# A nanobody interface with a bacterial PqqD family protein

The starting design was a nanobody (VHH) modelled against a bacterial PqqD family protein. Its CDR2 ran alongside a strand of the target, while CDR1 and CDR3 rested on neighbouring helices. All structures and changes in binding described here were computed, and none was measured.

Target sequence: MKITFSDCVVVPDGVLISQLQQESVILNLESEAYFGLDDVGTRFLTVLTSSDSIAAAYEKLRAEYDVDAEVLRRDILDLVDKLIDQGLLIHT

Starting binder sequence: QVQLVESGGGLVQAGDSLRLSCAASGLTLSWYNTGWFRQAPGREREFVASIEKFISTTYGTDSVKGRFAISRDNAKNTMYLQMNSLKPEDTAVYYCAAFRGHIGRPSWDYWGQGTQVTVSS

Modelled complex:
């Protein structure tokens, strides 16, 4: 995996996010790929895309969830990897 | 200690509906990839349906598509399998399972004991 905690992630052009209640759908308009996120996944994405880095997002999320630190770190990176693989996020 | 406990199985007629429940303790289901499998006598255990952690999009095997729906209630730490239009071919022991997937190597770490579903014609 080439994503590190110092990287940041952004939603690419042509990708739409629609939130219904606490869940969301992410759609790539060109490829028609889509991904549904539950309440935890939606919060992860919101914090990731509004933070200066994955590390900054991690610090915010660990204050919100009572989960082991290493578990949270891996879960964040796993979600980022999935969304990048689907063309729904890009890293810089 | 992690436990997954299925319930809701039973004997039903073809065309009936049934809802299976999988109650989890010792883990929080929203942080796991979760799914249902089934095993008929003399056959290998086969995949039925799944929900990945953080994901609300579900996957189901072709033979149950349109008839079975998997769902998860994070507040109750329970997942469900709604089975509609049941056929005798759906007769099996149904198992729920959970795993923590990471980097390219998912495995099903926890299994329930199973609940019997029998569909008579």
């Amino acid at each position: 995996m080439k994503i590190t905690f110092s990287d940041c992630v952004v939603v690419p052009d042509g990708v739409l996010i629609s939130q219904l209640q606490q869940e969301s759908v992410i759609l790539n308009l060109e490829s028609e790929a889509y991904f549904g996120l539950d309440d935890v996944g939606t919060r992860f994405l919101t914090v990731l895309t509004s933070s200066d880095s994955i590390a900054a997002a991690y610090e915010k999320l660990r204050a919100e969830y009572d989960v082991d630190a290493e578990v949270l770190r891996r879960d964040i990176l796993d979600l980022v990897d999935k969304l990048i693989d689907q063309g729904l996020l890009i890293h810089t | 200690q992690v436990q997954l406990v299925e319930s809701g199985g039973g004997l039903v007629q073809a065309g009936d509906s049934l809802r299976l429940s999988c109650a989890a303790s010792g883990l929080t289901l929203s942080w796991y990839n979760t799914g249902w499998f089934r095993q008929a006598p003399g056959r290998e255990r086969e995949f039925v349906a799944s929900i990945e952690k953080f994901i609300s999009t579900t996957y189901g095997t072709d033979s149950v598509k349109g008839r079975f729906a998997i769902s998860r209630d994070n507040a109750k730490n329970t997942m469900y399998l709604q089975m509609n239009s049941l056929k005798p071919e759906d007769t099996a022991v149904y198992y729920c399972a959970a795993f923590r997937g990471h980097i390219g190597r998912p495995s099903w770490d926890y299994w329930g004991q199973g609940t019997q579903v029998t569909v008579s014609s």

Residues are numbered sequentially along each chain, without an antibody scheme. Binder W31 and F54 shared a hydrophobic patch around target V40 and F44, and binder F54 and S56 paired backbones with target D38 and G36. Salt bridges joined binder K53 and R100 to target D75, binder E52 to target K82, and binder R72 to target D38. Every edit below was made in the binder.

## CDR2 and the target strand

The first design combined F54->N and I103->A. Besides its backbone bond, F54 had packed against target V40, G41, F44 and D75, whereas I103 had no lasting contact. This binder was predicted to be a far weaker hit than the current lead, which was the starting design. It could not be placed reliably on the target, perhaps because a small polar amide covers a hydrophobic patch poorly.

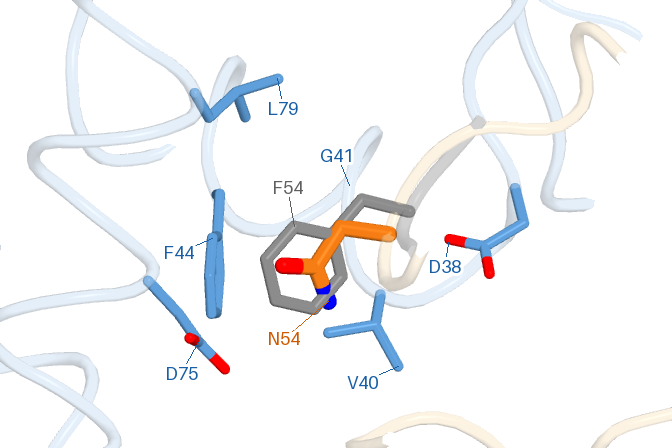
F54->N, with the old side chain in gray, the new one in orange, and target residues including D38, V40 and F44 in blue. Dashes in these pictures mark polar contacts in a single prediction; only those that persist from model to model count as bonds in the text.

The next design paired K53->N with F54->T, replacing the lysine that bridged to target D75 and the ring beside target F44. The edits left the modelled hold on the target much looser. No dependable binding geometry emerged, and the loss of either the charge or the aromatic surface could have been responsible.

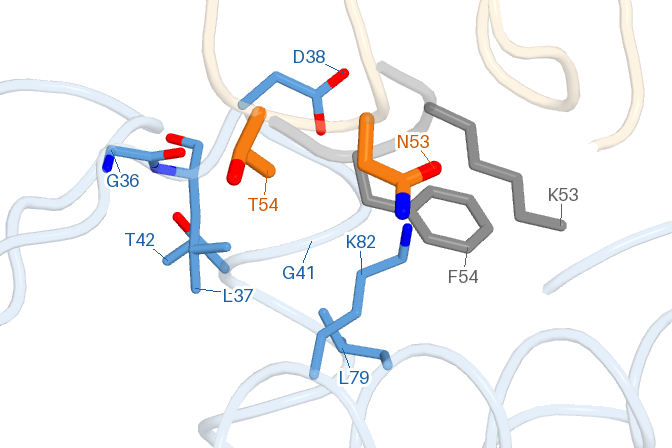
F54->T and K53->N laid onto the earlier design's pose, near target L37, D38 and G41.

T57->Y came with G101->Y. T57 had hydrogen-bonded to the backbone of target G36, and G101 had no regular partner. With these edits, engagement was expected to be impaired. The binder's placement was uncertain, so crowding by the bulky tyrosines remained only a possible explanation.

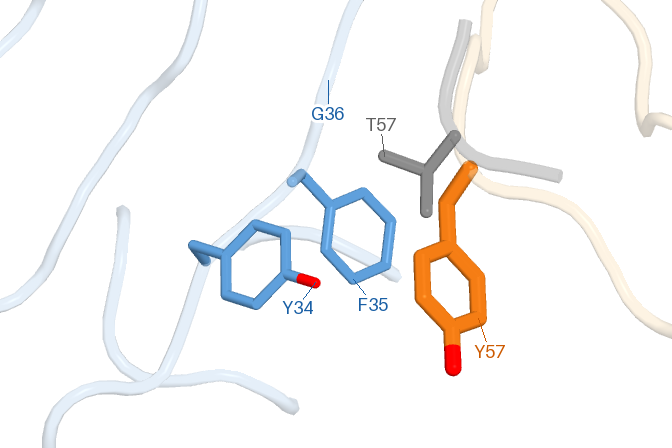
T57->Y beside target Y34, F35 and G36.

Another design joined S56->R to I103->V. S56 had lain against target G36 and bonded to the backbones of G36 and L37, while I103 stood clear. The pair probably impaired binding, according to the prediction. R56 kept the backbone pairing and gained a salt bridge to target E23, and V103 grazed target R74. However, the bond to L37 disappeared, as did that from binder T57 to G36, suggesting that a new charge pair did not make up for a disturbed fit along the strand.

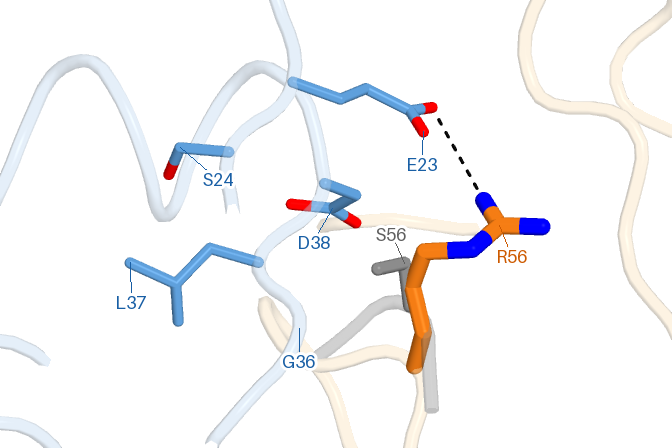
S56->R among target E23, S24, G36, L37 and D38.

## The helical face and the adjoining strand

W31->V and K53->R were then made together. W31 had spread across target V40, F44, Y65, V67, L72 and D75, and K53 had paired with D75. The model returned greatly impaired binding. No clear pose was found. Since arginine retains the positive charge, valine's short reach across the patch seemed the likelier cause.

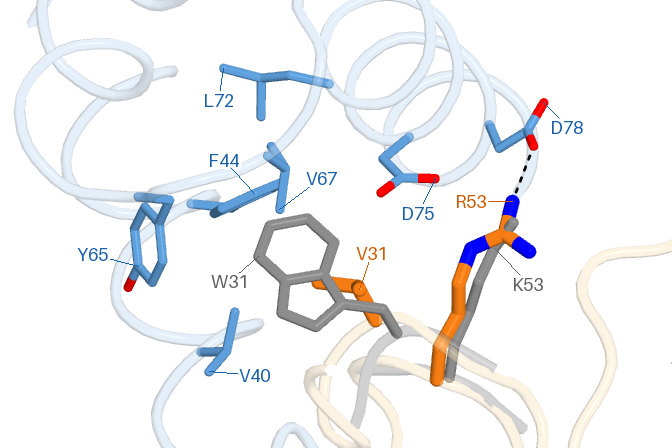
W31->V and K53->R with target F44, Y65, V67 and D75.

K53->H changed the same partner of target D75, and was accompanied by G101->R at a position without steady contacts. In the prediction, this mutant looked like a long step backward. Its contacts could not be assigned, but histidine is shorter than lysine and mostly neutral, and so may have failed to sustain the salt bridge.

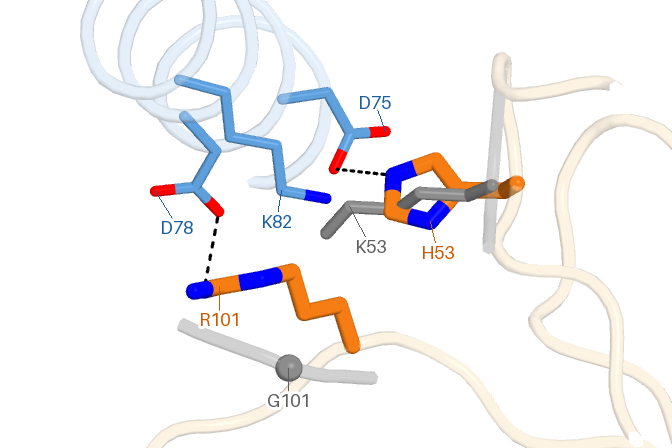
K53->H and G101->R near target D75, D78 and K82.

I55->L and S56->G altered adjacent residues that had rested on target F35 and G36, respectively. The resulting binder was computed to be a much weaker hit than the current lead. It had no well-defined position on the target. Both edits favour an extended backbone less than the originals did, which may have loosened the strand pairing.

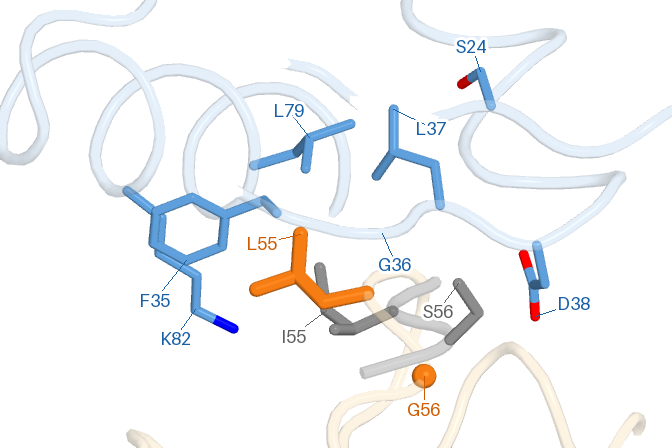
I55->L and S56->G alongside target F35, G36 and L37.

K53->R returned with G101->N, again changing the lysine at target D75 and the unengaged glycine. These edits left the predicted hold looser than that of the current lead. R53 bridged to target D75 and D78, and N101 hydrogen-bonded to target R74, but packing was lost between binder F54 and target G41 and between binder H102 and R74. Exposed polar bonds compete with water, and may have been worth less than the lost packing.

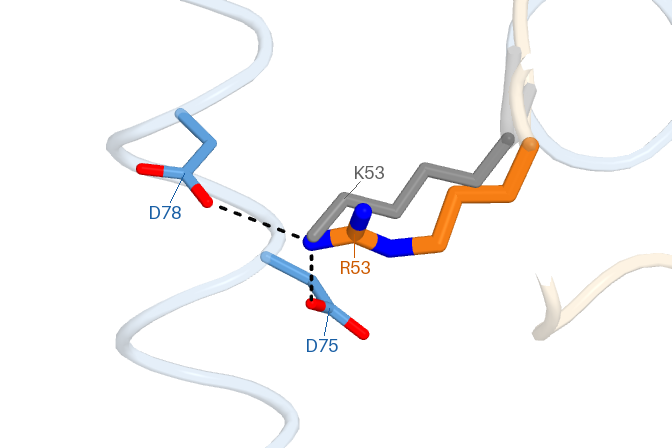
K53->R with target D75 and D78.

## The hydrophobic surface around target F44 and F35

W31->H and F54->E replaced both rings that had covered target V40 and F44. If the binder took on these edits, the calculation indicated, its engagement would be severely impaired. No trustworthy pose resulted. Glutamate would plausibly be unwelcome on a nonpolar patch flanked by target D38 and D75, and histidine offers less hydrophobic surface than tryptophan.

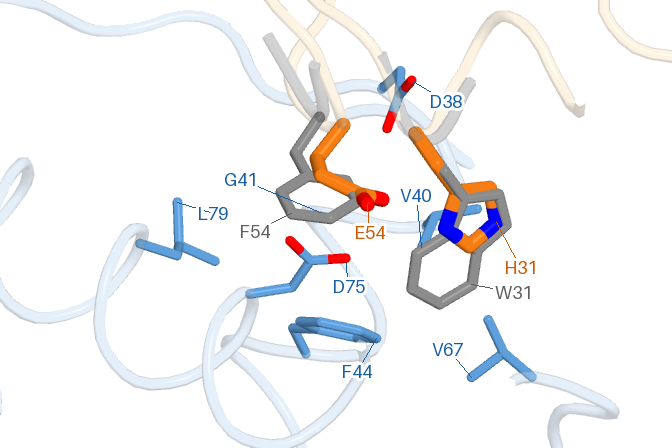
F54->E and W31->H laid onto the earlier design's pose, near target D38, V40, F44 and D75.

W31->I was combined with I55->F, changing the tryptophan on the target F44 patch and the isoleucine on target F35. Binding was probably impaired, as modelled. Without a reliable arrangement of the chains, the contacts could not show which edit mattered.

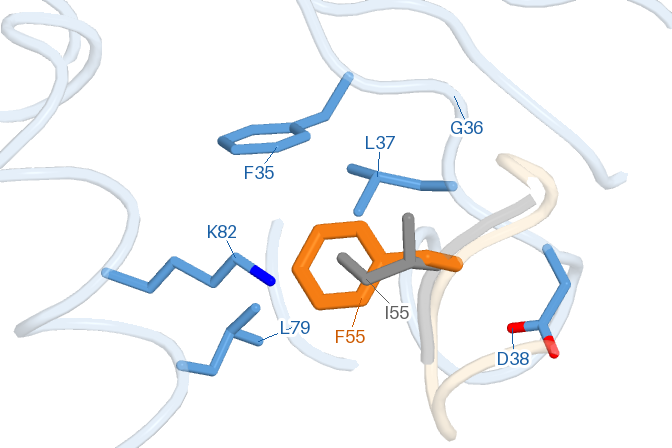
I55->F among target F35, L37, L79 and K82.

F54->L and R100->F exchanged the ring over target G41 and F44 and an arginine that had bridged to target D75. The computed result was impaired binding. The pose was unresolved, although a poorer fit of leucine or the missing positive charge could each have contributed.

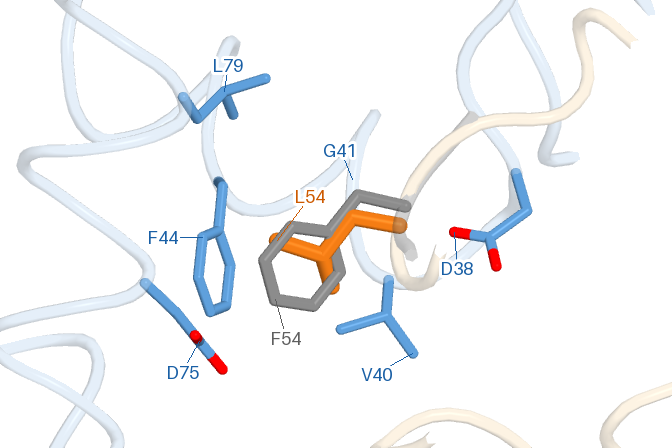
F54->L near target V40, G41, F44 and D75.

W31->F was paired with G101->E, altering the tryptophan that spanned target V40 to D75 and the glycine that had no stable contact. This mutant looked like a large improvement in predicted binding, and it became the current lead. F31 touched only target F44, Y65 and V67, while binder S30 settled against target V40. E101 lay near the like charge of target D78, and binder H102 lost its packing on target R74. The smaller ring may have let CDR1 seat better, but the contacts did not readily explain so large a gain, and neither edit was tested alone.

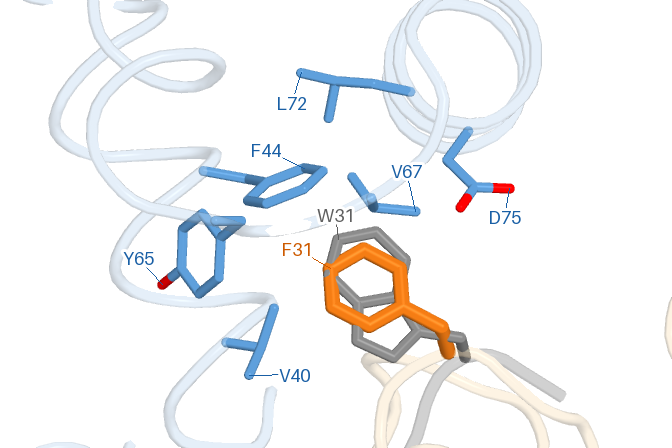
W31->F with target V40, F44, Y65, V67, L72 and D75.

## The loops beside target V40 and L37

With F31 and E101 carried forward, S30->A and S56->T were introduced. In the current lead, S30 touched target V40, and S56 packed against and hydrogen-bonded to target G36 and L37. This binder was predicted to be a stronger hit and became the current lead in turn. A30 only brushed V40. T56 kept the bonds to G36, lost that to L37, and extended its packing to target D38. Threonine's branched side chain suits a strand and may have steadied this one, although alanine could also have helped.

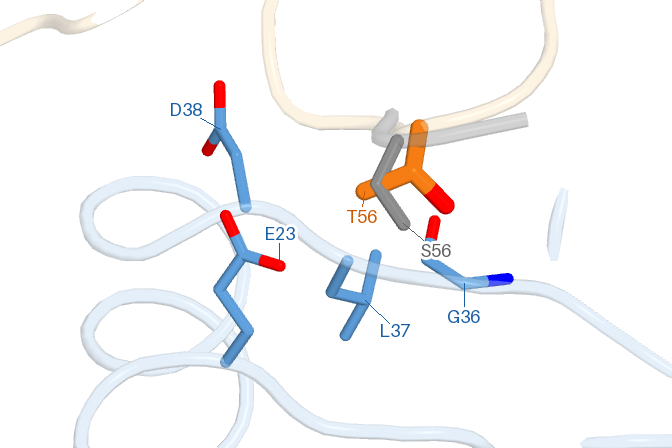
S56->T beside target E23, G36, L37 and D38.

On that background, F54->H and I55->D replaced the residues lying on the target F44 patch and on target F35. They left the expected hold far looser. No credible pose was obtained, consistent with the cost of burying polar and charged groups against nonpolar surface.

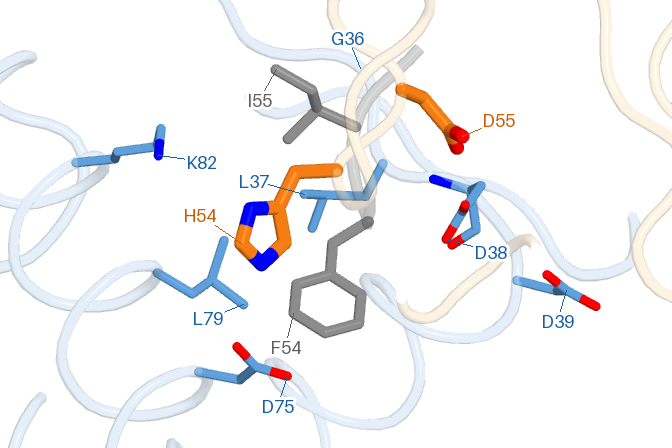
F54->H and I55->D laid onto the earlier design's pose, near target L37, D38, D75 and L79.

A30->F came with K53->Y. A30 had lightly touched target V40, and K53 had both leaned on and bridged to target D75. Engagement with these edits was predicted to be strongly impaired. The binder's position was undetermined; a ring may not have fitted beside V40, and tyrosine could not supply lysine's charge.

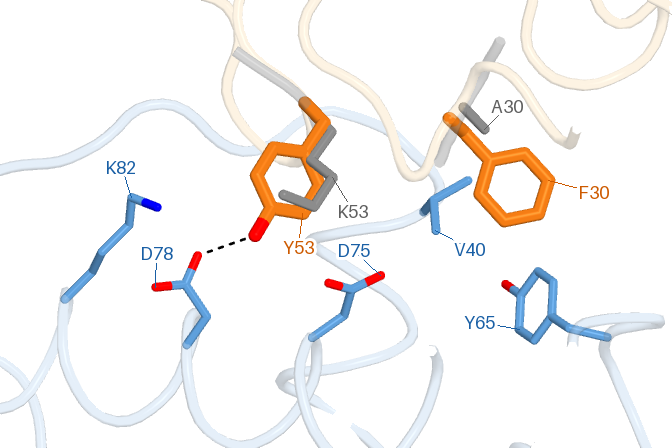
K53->Y and A30->F near target V40, Y65, D75 and D78.

L29->I was made together with I55->F. L29 had no persistent target contact, and I55 had touched only target F35. By prediction, the pair probably improved binding, and both edits were kept. I29 remained unengaged, whereas F55 reached target F35, L37, L79 and K82. Binder N74 gained packing on target V40, and binder K53 lost its packing on target D75. The larger ring plausibly filled space between strand and helix. Its earlier setback may therefore have come from the accompanying W31->I, though the backgrounds also differed.

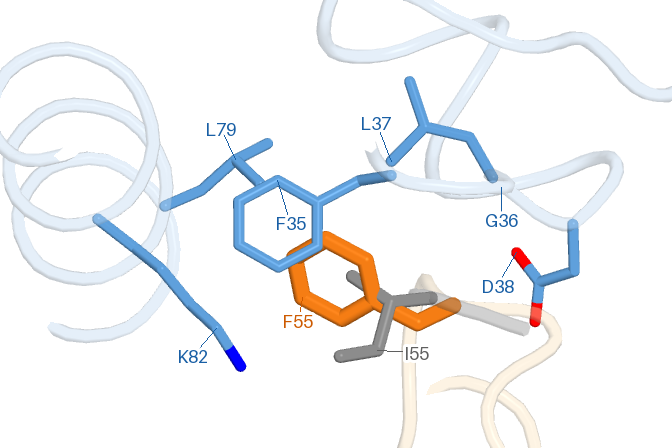
I55->F with target F35, L37, L79 and K82.

## The interface as a whole

This last design was the best overall. It carried L29->I, S30->A, W31->F, I55->F, S56->T and G101->E, had a confidently modelled interface, and was predicted to bind far better than the start.

Final binder sequence: QVQLVESGGGLVQAGDSLRLSCAASGLTIAFYNTGWFRQAPGREREFVASIEKFFTTTYGTDSVKGRFAISRDNAKNTMYLQMNSLKPEDTAVYYCAAFREHIGRPSWDYWGQGTQVTVSS

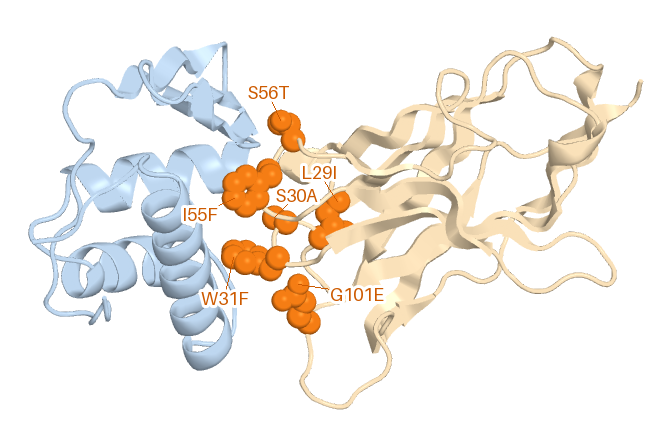
The final complex, with the target in pale blue, the binder in pale orange, and side chains that differ from the start as orange spheres.

The predictions favoured phenylalanine at binder positions 31, 54 and 55: the first against target F44, Y65 and V67, the second over V40, G41 and F44, and the third between F35, L37 and L79. They also favoured CDR2 backbone pairing with target G36 and D38, with a small hydroxyl side chain at binder position 56 and a small residue at 30. Around this core, binder E52, R72 and R100 complemented target K82, D38 and D75. Lysine at binder position 53 was not among the final steady contacts, yet every design that replaced it fared worse.

The predictions disfavoured designs with polar or aliphatic replacements at binder position 31 or 54, aspartate at 55, glycine or arginine at 56, or a bulky ring at 30 or 57. Because edits always came in pairs, these assignments remained inferences. Overall, the models preferred well-fitted aromatic packing and an intact strand pairing to additional salt bridges at the rim.